# Reshaping a minibinder against a GGDEF domain-containing protein

The target is a GGDEF domain-containing protein from uncultured Lamprocystis sp.

Target sequence: MILIDLDHFKGINDSFGHAMGDEVLIKVAATLLRVVRKADLVGRYGGEEFLVILPQTGNHEAMNLAELVRIAVKALTWADSRVRLTVSGGICEAQGETVDALIEAADRKLYLAKAAGRDRMEGYPSE

Starting minibinder: MEIQDYSIIARGRVFEVEVEVDLDTGRYIVPFPKDSELSREDRHIIIDAALNGDPIEFRRRPRR

Predicted starting complex, target first:
């Protein structure tokens, strides 16, 4: 499971207006669907948060996919070149937890990603 | 992206919901916000089904 949040999204709305913020959300959603695998489930979790559910996927593969998402979002271009978008994410592998417990674990990793400077994916060590 | 009416079928349950559809790929984004037609329990059923690789079916509904 990958929980994704758009970095500084409120700042984009404040600086460029809600029409730009809506365009950002649309393009991020489209990017997620192009990057994730066909078997993966993508959901909108909140106003600026997305959830990616990875069936039968280990820690290393989940981290690799999350990094591809981060790179793809960062590479997006905008009509206003002052717009710069990155995402942060938290990754947690399901090991029999409840859905709530798994989301809470991913959220803690997302918090660490933001605290470490954003534009990063936090999960299990790649080793 | 275009909003369309769908039924999500998982674990013998049917969930009526509006989904975002990418017209280029035909893929879906499931709406989980607090005020969506999906309750917390319904969201958990769908998420848990996906985590376990259980079948999830999407069927477009006629507009009401």
């Amino acid at each position: 499971m990958i929980l994704i949040d758009l970095d500084h999204f409120k700042g984009i709305n404040d600086s460029f207006g809600h029409a730009m913020g809506d365009e950002v959300l649309i393009k991020v959603a489209a990017t997620l669907l192009r990057v994730v695998r066909k078997a993966d489930l993508v959901g909108r979790y909140g106003g600026e948060e997305f959830l990616v559910i990875l069936p039968q996927t280990g820690n290393h593969e989940a981290m690799n996919l999350a990094e591809l998402v981060r790179i793809a979002v960062k590479a997006l271009t905008w009509a206003d070149s002052r717009v710069r978008l990155t995402v942060s994410g938290g990754i947690c592998e399901a090991q029999g937890e409840t859905v709530d417990a798994l989301i809470e674990a991913a959220d803690r990793k997302l918090y660490l990603a933001k605290a470490a400077g954003r534009d990063r994916m936090e999960g299990y060590p790649s080793e | 992206m275009e909003i369309q009416d769908y039924s999500i079928i998982a674990r013998g349950r049917v969930f009526e919901v509006e989904v975002e559809v990418d017209l280029d790929t035909g893929r879906y984004i499931v709406p989980f916000p607090k005020d969506s037609e999906l309750s917390r329990e319904d969201r958990h059923i769908i998420i848990d089904a996906a985590l376990n690789g259980d079948p999830i079916e999407f069927r477009r509904r006629p507009r009401r």

Every structure and binding effect described here is a computer prediction, not a measurement.

## The helix and the third strand

The first trial puts glycine in place of Ala50, a binder helix residue that rests against the target's Leu41 and Ile53. Is predicted binding better, worse or tied? It is tied, so the starting design remains the incumbent, the best so far and the basis for the next change. Gly50 only grazes target Ile53 and Pro55, and binder Met1 loses touch with target Leu33. Alanine's methyl group apparently adds little.

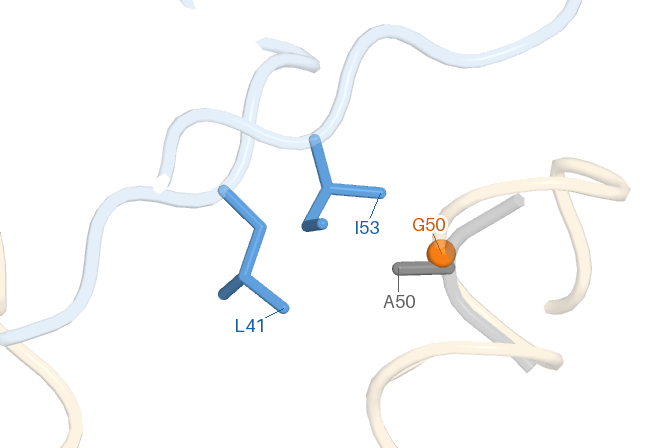
Glycine in place of Ala50, with the old side chain in gray, the new residue in orange and target Leu41 and Ile53 in blue. Throughout, dashed lines are the polar contacts of just the one model drawn; the text follows the consensus of the predictions, so the two can differ.

Next comes isoleucine in place of Tyr28, which brushes target Leu33 and Val42 from the binder's third strand. Is that a gain, a loss or neutral for modelled binding? A gain, and this variant becomes the incumbent. Ile28 touches the same residues just as lightly, so contacts don't explain it. Isoleucine's preference for strands may help.

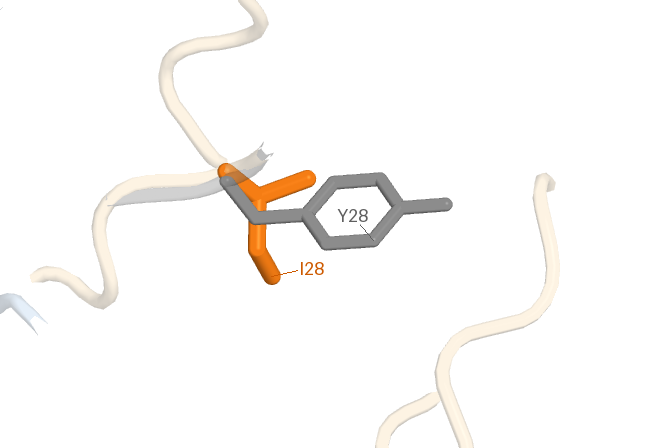
Isoleucine in place of Tyr28, with no target residue close enough to draw.

Binder Arg27 hydrogen-bonds to the backbone of target Leu33, Val36 and Arg37, and lies against Leu33 and Lys38. With asparagine in its place, is the design expected to bind worse than the incumbent? Yes, and arginine stays. Asn27 keeps only the packing against target Leu33, probably because it is too short to reach those backbone oxygens.

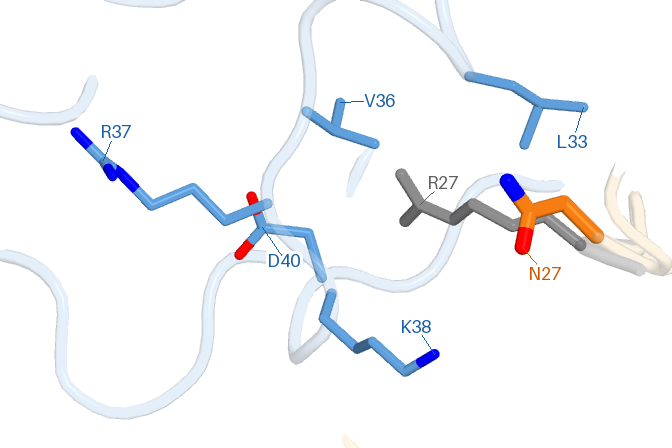
Asparagine in place of Arg27, beside target Leu33, Val36, Arg37, Lys38 and Asp40.

## The second strand and the loop beyond it

Glu16, on the binder's second strand, has no lasting contact with the target. Does proline in its place gain or lose predicted affinity? Neither, and the incumbent stands. Pro16 finds no partner either. Proline often disrupts strands, but this spot seems to tolerate it.

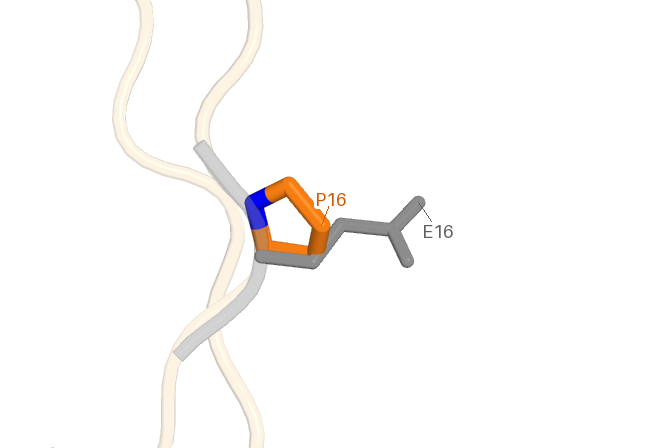
Proline in place of Glu16, with no target residue near enough to show.

Its neighbor Val17 also lacks a steady target contact. Is alanine in place of Val17 better, worse or a tie in the prediction? A tie, so valine stays. Ala17 remains off the interface, and although binder Phe58 loses its contact with target Leu41, that seems to cost little.

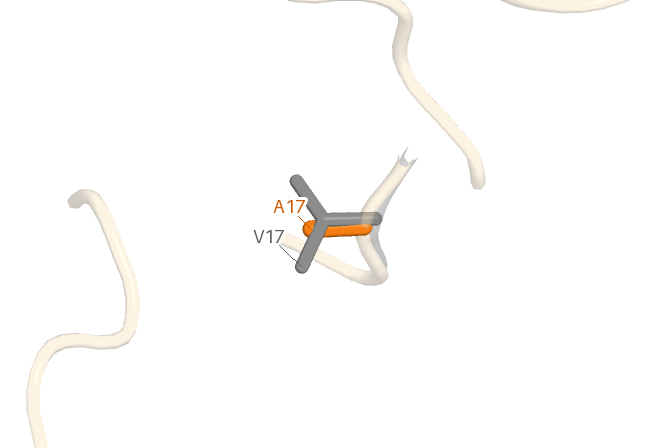
Alanine in place of Val17, with no target residue in range.

Thr25 sits in a binder loop with no consistent target partner. Is serine in its place a computed gain, a loss or neutral? Neutral, and it is not kept. Ser25 is equally unengaged, and binder Met1 again parts from target Leu33, which suggests that contact is dispensable.

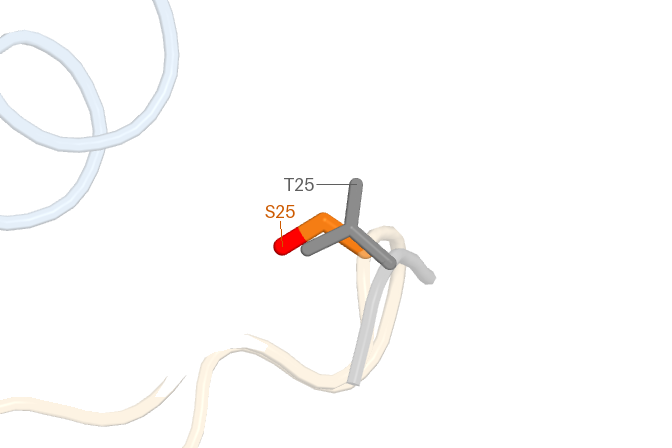
Serine in place of Thr25, with no target residue close enough to appear.

## Along the strand pairing and around its edges

Now phenylalanine goes in place of Arg27, the binder's link to the backbone of target Leu33, Val36 and Arg37. Is modelled binding worse than the incumbent's? Yes, and the change is dropped. Phe27 still lies against target Leu33 and Lys38, but its ring cannot donate hydrogen bonds. Packing alone appears insufficient.

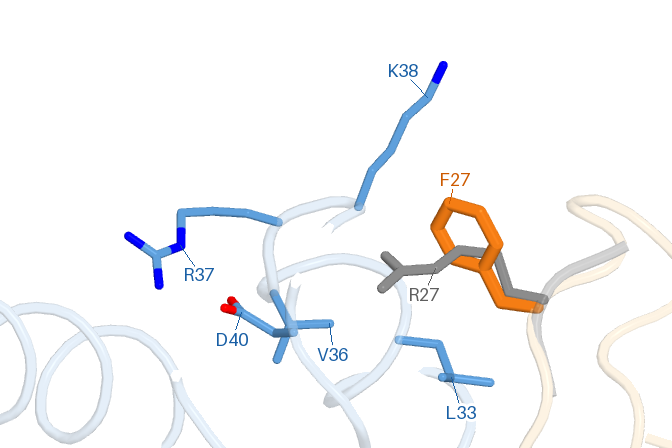
Phenylalanine in place of Arg27, near target Leu33, Val36, Arg37, Lys38 and Asp40.

Binder Val30 leans on target Leu41 and pairs backbone to backbone with target Val42 and Arg44. Does phenylalanine in its place gain or lose affinity? It is predicted to lose affinity, so valine stays. Phe30 preserves those contacts, but binder Ala50 comes away from target Leu41. The ring may crowd the space where the binder's strand and helix meet the target.

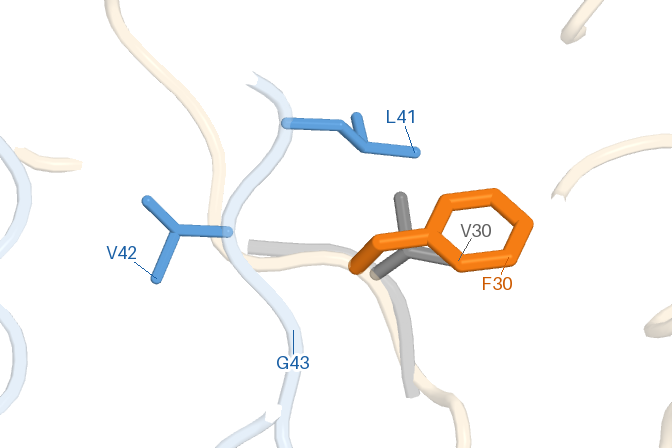
Phenylalanine in place of Val30, with target Leu41, Val42 and Gly43.

On the binder's helix, Asn52 just brushes target Gln56. Is histidine in its place better, worse or tied? The prediction is a tie, leaving the incumbent unchanged. His52 makes the same glancing contact, so its ring seems to find nothing more to hold.

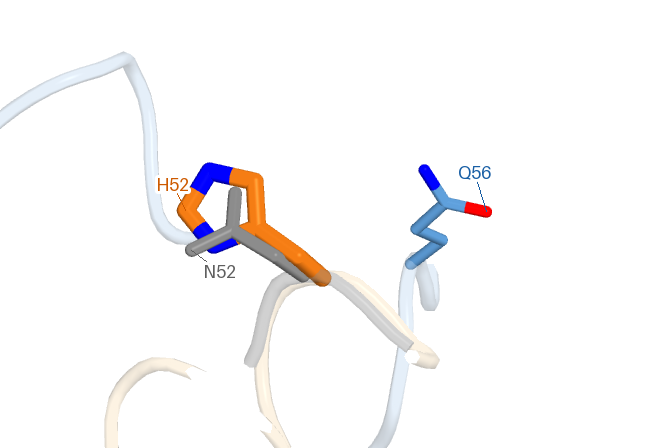
Histidine in place of Asn52, beside target Gln56.

Binder Ile29 nestles between Ala29 and Leu33 on a target helix and Val42, Gly43 and Arg44 on a target strand. Is leucine in its place a gain, a loss or neutral? A predicted loss, so isoleucine remains. Leu29 holds the strand and reaches target Phe50, but lets go of both helix residues. The two side chains are the same size, so where they branch probably decides whether both surfaces are covered.

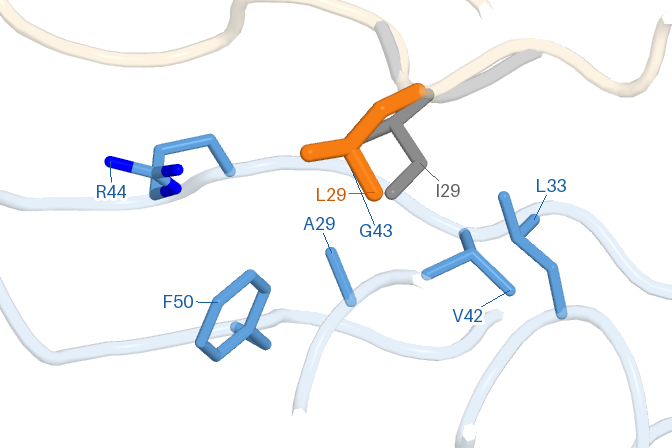
Leucine in place of Ile29, among target Ala29, Leu33, Val42, Gly43, Arg44 and Phe50.

The next trial puts tyrosine in place of Arg27, which bonds to the target backbone at Leu33, Val36 and Arg37. Is this expected to be a worse binder than the incumbent? Yes, and it is set aside. Tyr27 merely rests on target Leu33, and binder His44 stops packing against target Asp100. A hydroxyl on a rigid ring is probably a poor substitute for arginine's charged tip, which can address several backbone oxygens together.

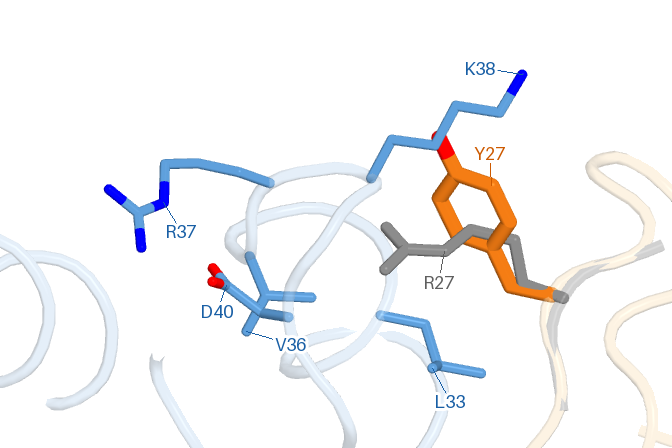
Tyrosine in place of Arg27, alongside target Leu33, Val36, Arg37, Lys38 and Asp40.

In the loop after the binder's third strand, Phe32 touches target Gly43, Tyr45 and Leu51, and its backbone bonds to that of target Arg44. Does tryptophan in its place gain or lose computed affinity? It loses affinity, and phenylalanine stays. Trp32 keeps all those contacts and adds target Leu41 and Ile53, so contacts alone don't account for the result. The larger ring may fit only with strain.

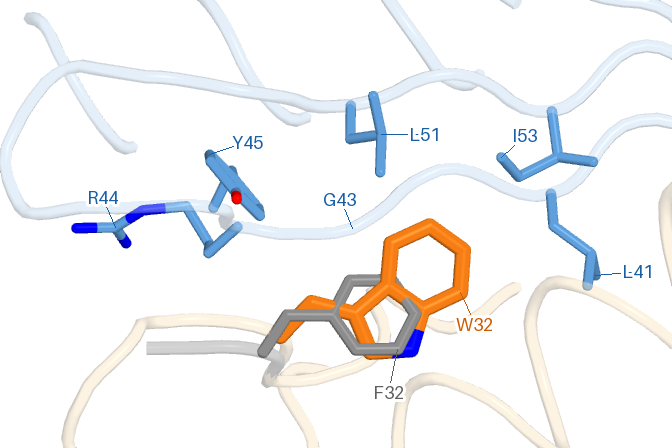
Tryptophan in place of Phe32, with target Leu41, Gly43, Arg44, Tyr45, Leu51 and Ile53.

Valine now goes in place of Arg27, the binder side chain that reaches target Leu33 and the loop from Val36 to Lys38. Is predicted binding better, worse or tied? Far worse, and the incumbent stays. The variant cannot be placed reliably on the target, so there are no contacts to interpret. Valine plausibly lacks both the reach and the hydrogen-bond donors this site favors.

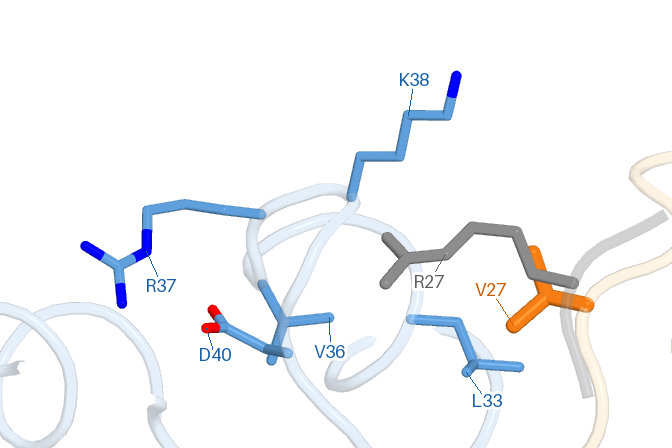
Valine in place of Arg27, shown with target Leu33, Val36, Arg37, Lys38 and Asp40.

The binder's loop residue Pro33 sits against target Arg44 and Tyr45. Is glutamate in its place a gain, a loss or neutral? A large predicted gain, and the new incumbent carries both Ile28 and Glu33. The glutamate keeps proline's contacts, adds target Gly46 and forms a backbone-to-backbone hydrogen bond with target Arg44. Meanwhile binder Phe32 trades target Tyr45 for Ile53.

Proline has no backbone NH to donate, so replacing it likely lets the strand pairing extend. A negative charge near target Arg44 could also help, but Glu33 shows no salt bridge, and this one substitution cannot separate the effects.

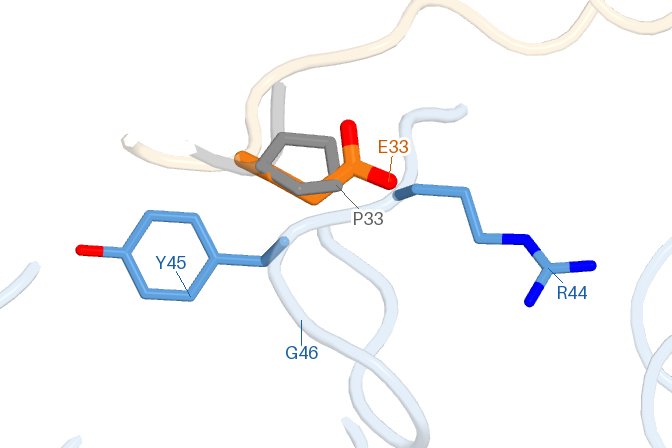
Glutamate in place of Pro33, beside target Arg44, Tyr45 and Gly46.

## The helix face and the second strand

From the binder's helix, Ile47 presses on target Ile53 and Val99. With histidine in its place, is modelled binding worse than the incumbent's? Yes, so isoleucine stays. His47 keeps both partners and adds target Ile103, while binder His44 loses its packing against target Asp100. A polar ring probably suits this greasy patch poorly.

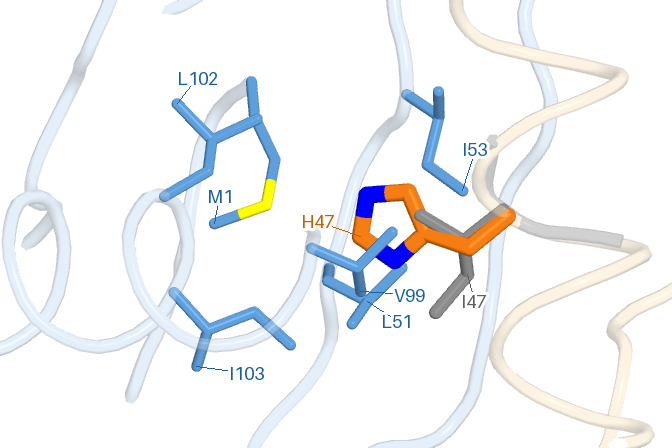
Histidine in place of Ile47, among target Met1, Leu51, Ile53, Val99, Leu102 and Ile103.

Binder Val17 still has no steady target contact now that Glu33 is present. Does alanine in its place gain or lose affinity in this setting? Neither, by the prediction, and it is not adopted. Ala17 gains no partner, and binder Glu33 slips off target Tyr45 at little apparent cost.

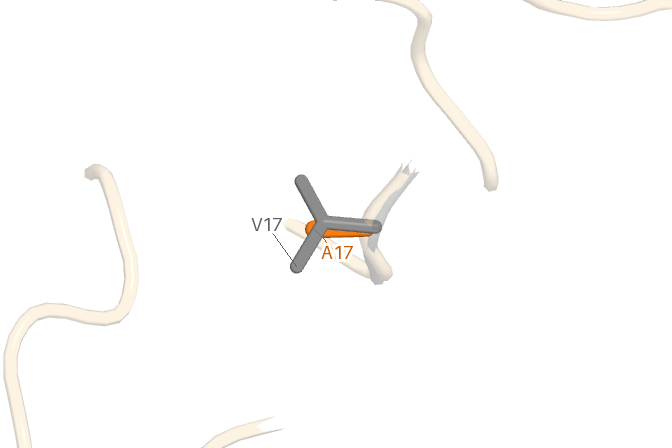
Alanine in place of Val17, with no target residue close enough to draw.

Binder Asp48 only skims target Val99. Is isoleucine in its place better, worse or a tie for computed binding? A tie, so aspartate stays. Ile48 settles against target Val99, but binder His44 no longer packs against target Asp100. The two effects may cancel.

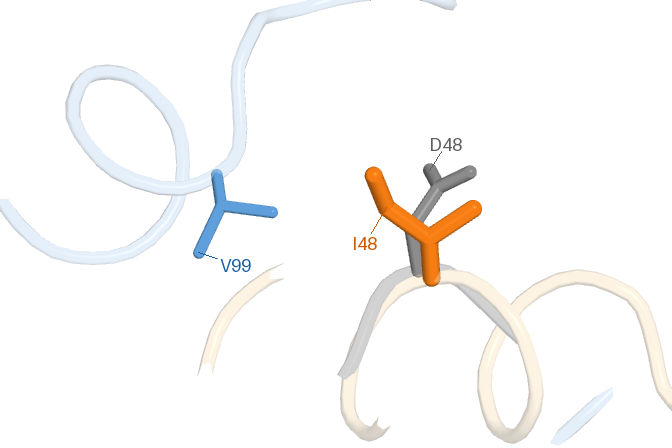
Isoleucine in place of Asp48, next to target Val99.

Glutamate goes in place of Asn52, the binder residue lightly touching target Gln56. Is that a predicted gain, a loss or neutral? Neutral, and the incumbent holds. Glu52 forms a backbone hydrogen bond with target Gln56, but a bond at the rim may be worth little more than one to water.

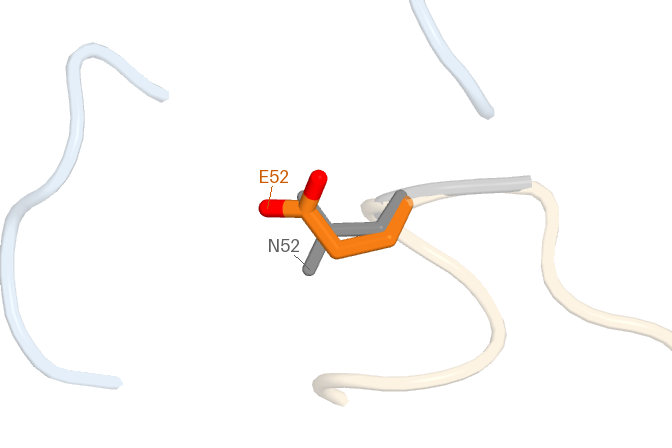
Glutamate in place of Asn52, with no target residue near enough to show.

## What this target wants

The best design has isoleucine in place of Tyr28 and glutamate in place of Pro33. It is predicted to bind far better than the starting design, and its interface is modelled with confidence.

Final sequence: MEIQDYSIIARGRVFEVEVEVDLDTGRIIVPFEKDSELSREDRHIIIDAALNGDPIEFRRRPRR

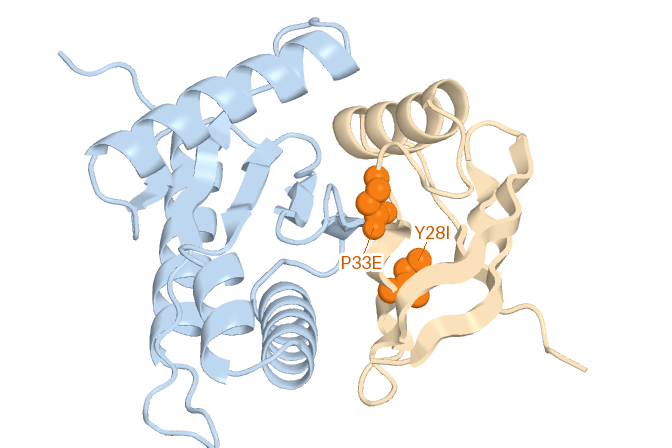
The final complex, with the target in pale blue, the binder in pale orange and the changed side chains as orange spheres.

The predictions favor a binder that pairs its backbone with the target strand from Leu41 to Arg44, here through Val30, Phe32 and Glu33. Binder position 33 does much better with glutamate than proline, probably because its backbone can donate a hydrogen bond. Nearby, the preferred binder side chains are hydrophobic and closely fitted: isoleucine at 29 to span the target's helix and strand, compact valine at 30 and phenylalanine at 32. Isoleucine also helps at 28, for reasons the contacts leave open.

At binder position 27, the predictions favor arginine over every alternative tried. In the final model it bonds to the backbone of target Leu33, Val36, Arg37, Lys38 and Asp40, a job that seems to need both length and a tip rich in donors.

On the binder's helix, hydrophobic Ile47 is favored against target Ile53 and Val99. Binder Leu51 covers target Ile53 and Leu102, while binder Arg40 and Glu20 form salt bridges with target Asp100 and Arg44 respectively, and binder His44 hydrogen-bonds to that same aspartate. No trial changes these supporting residues, so their worth is untested.

The predictions argue against replacing the binder's Arg27, shifting the branch at 29, adding bulky rings at 30 or 32, or putting a polar ring at 47. The changes tried at binder positions 16, 17, 25, 48, 50 and 52 make little difference, and touching more of the target does not by itself improve predicted binding.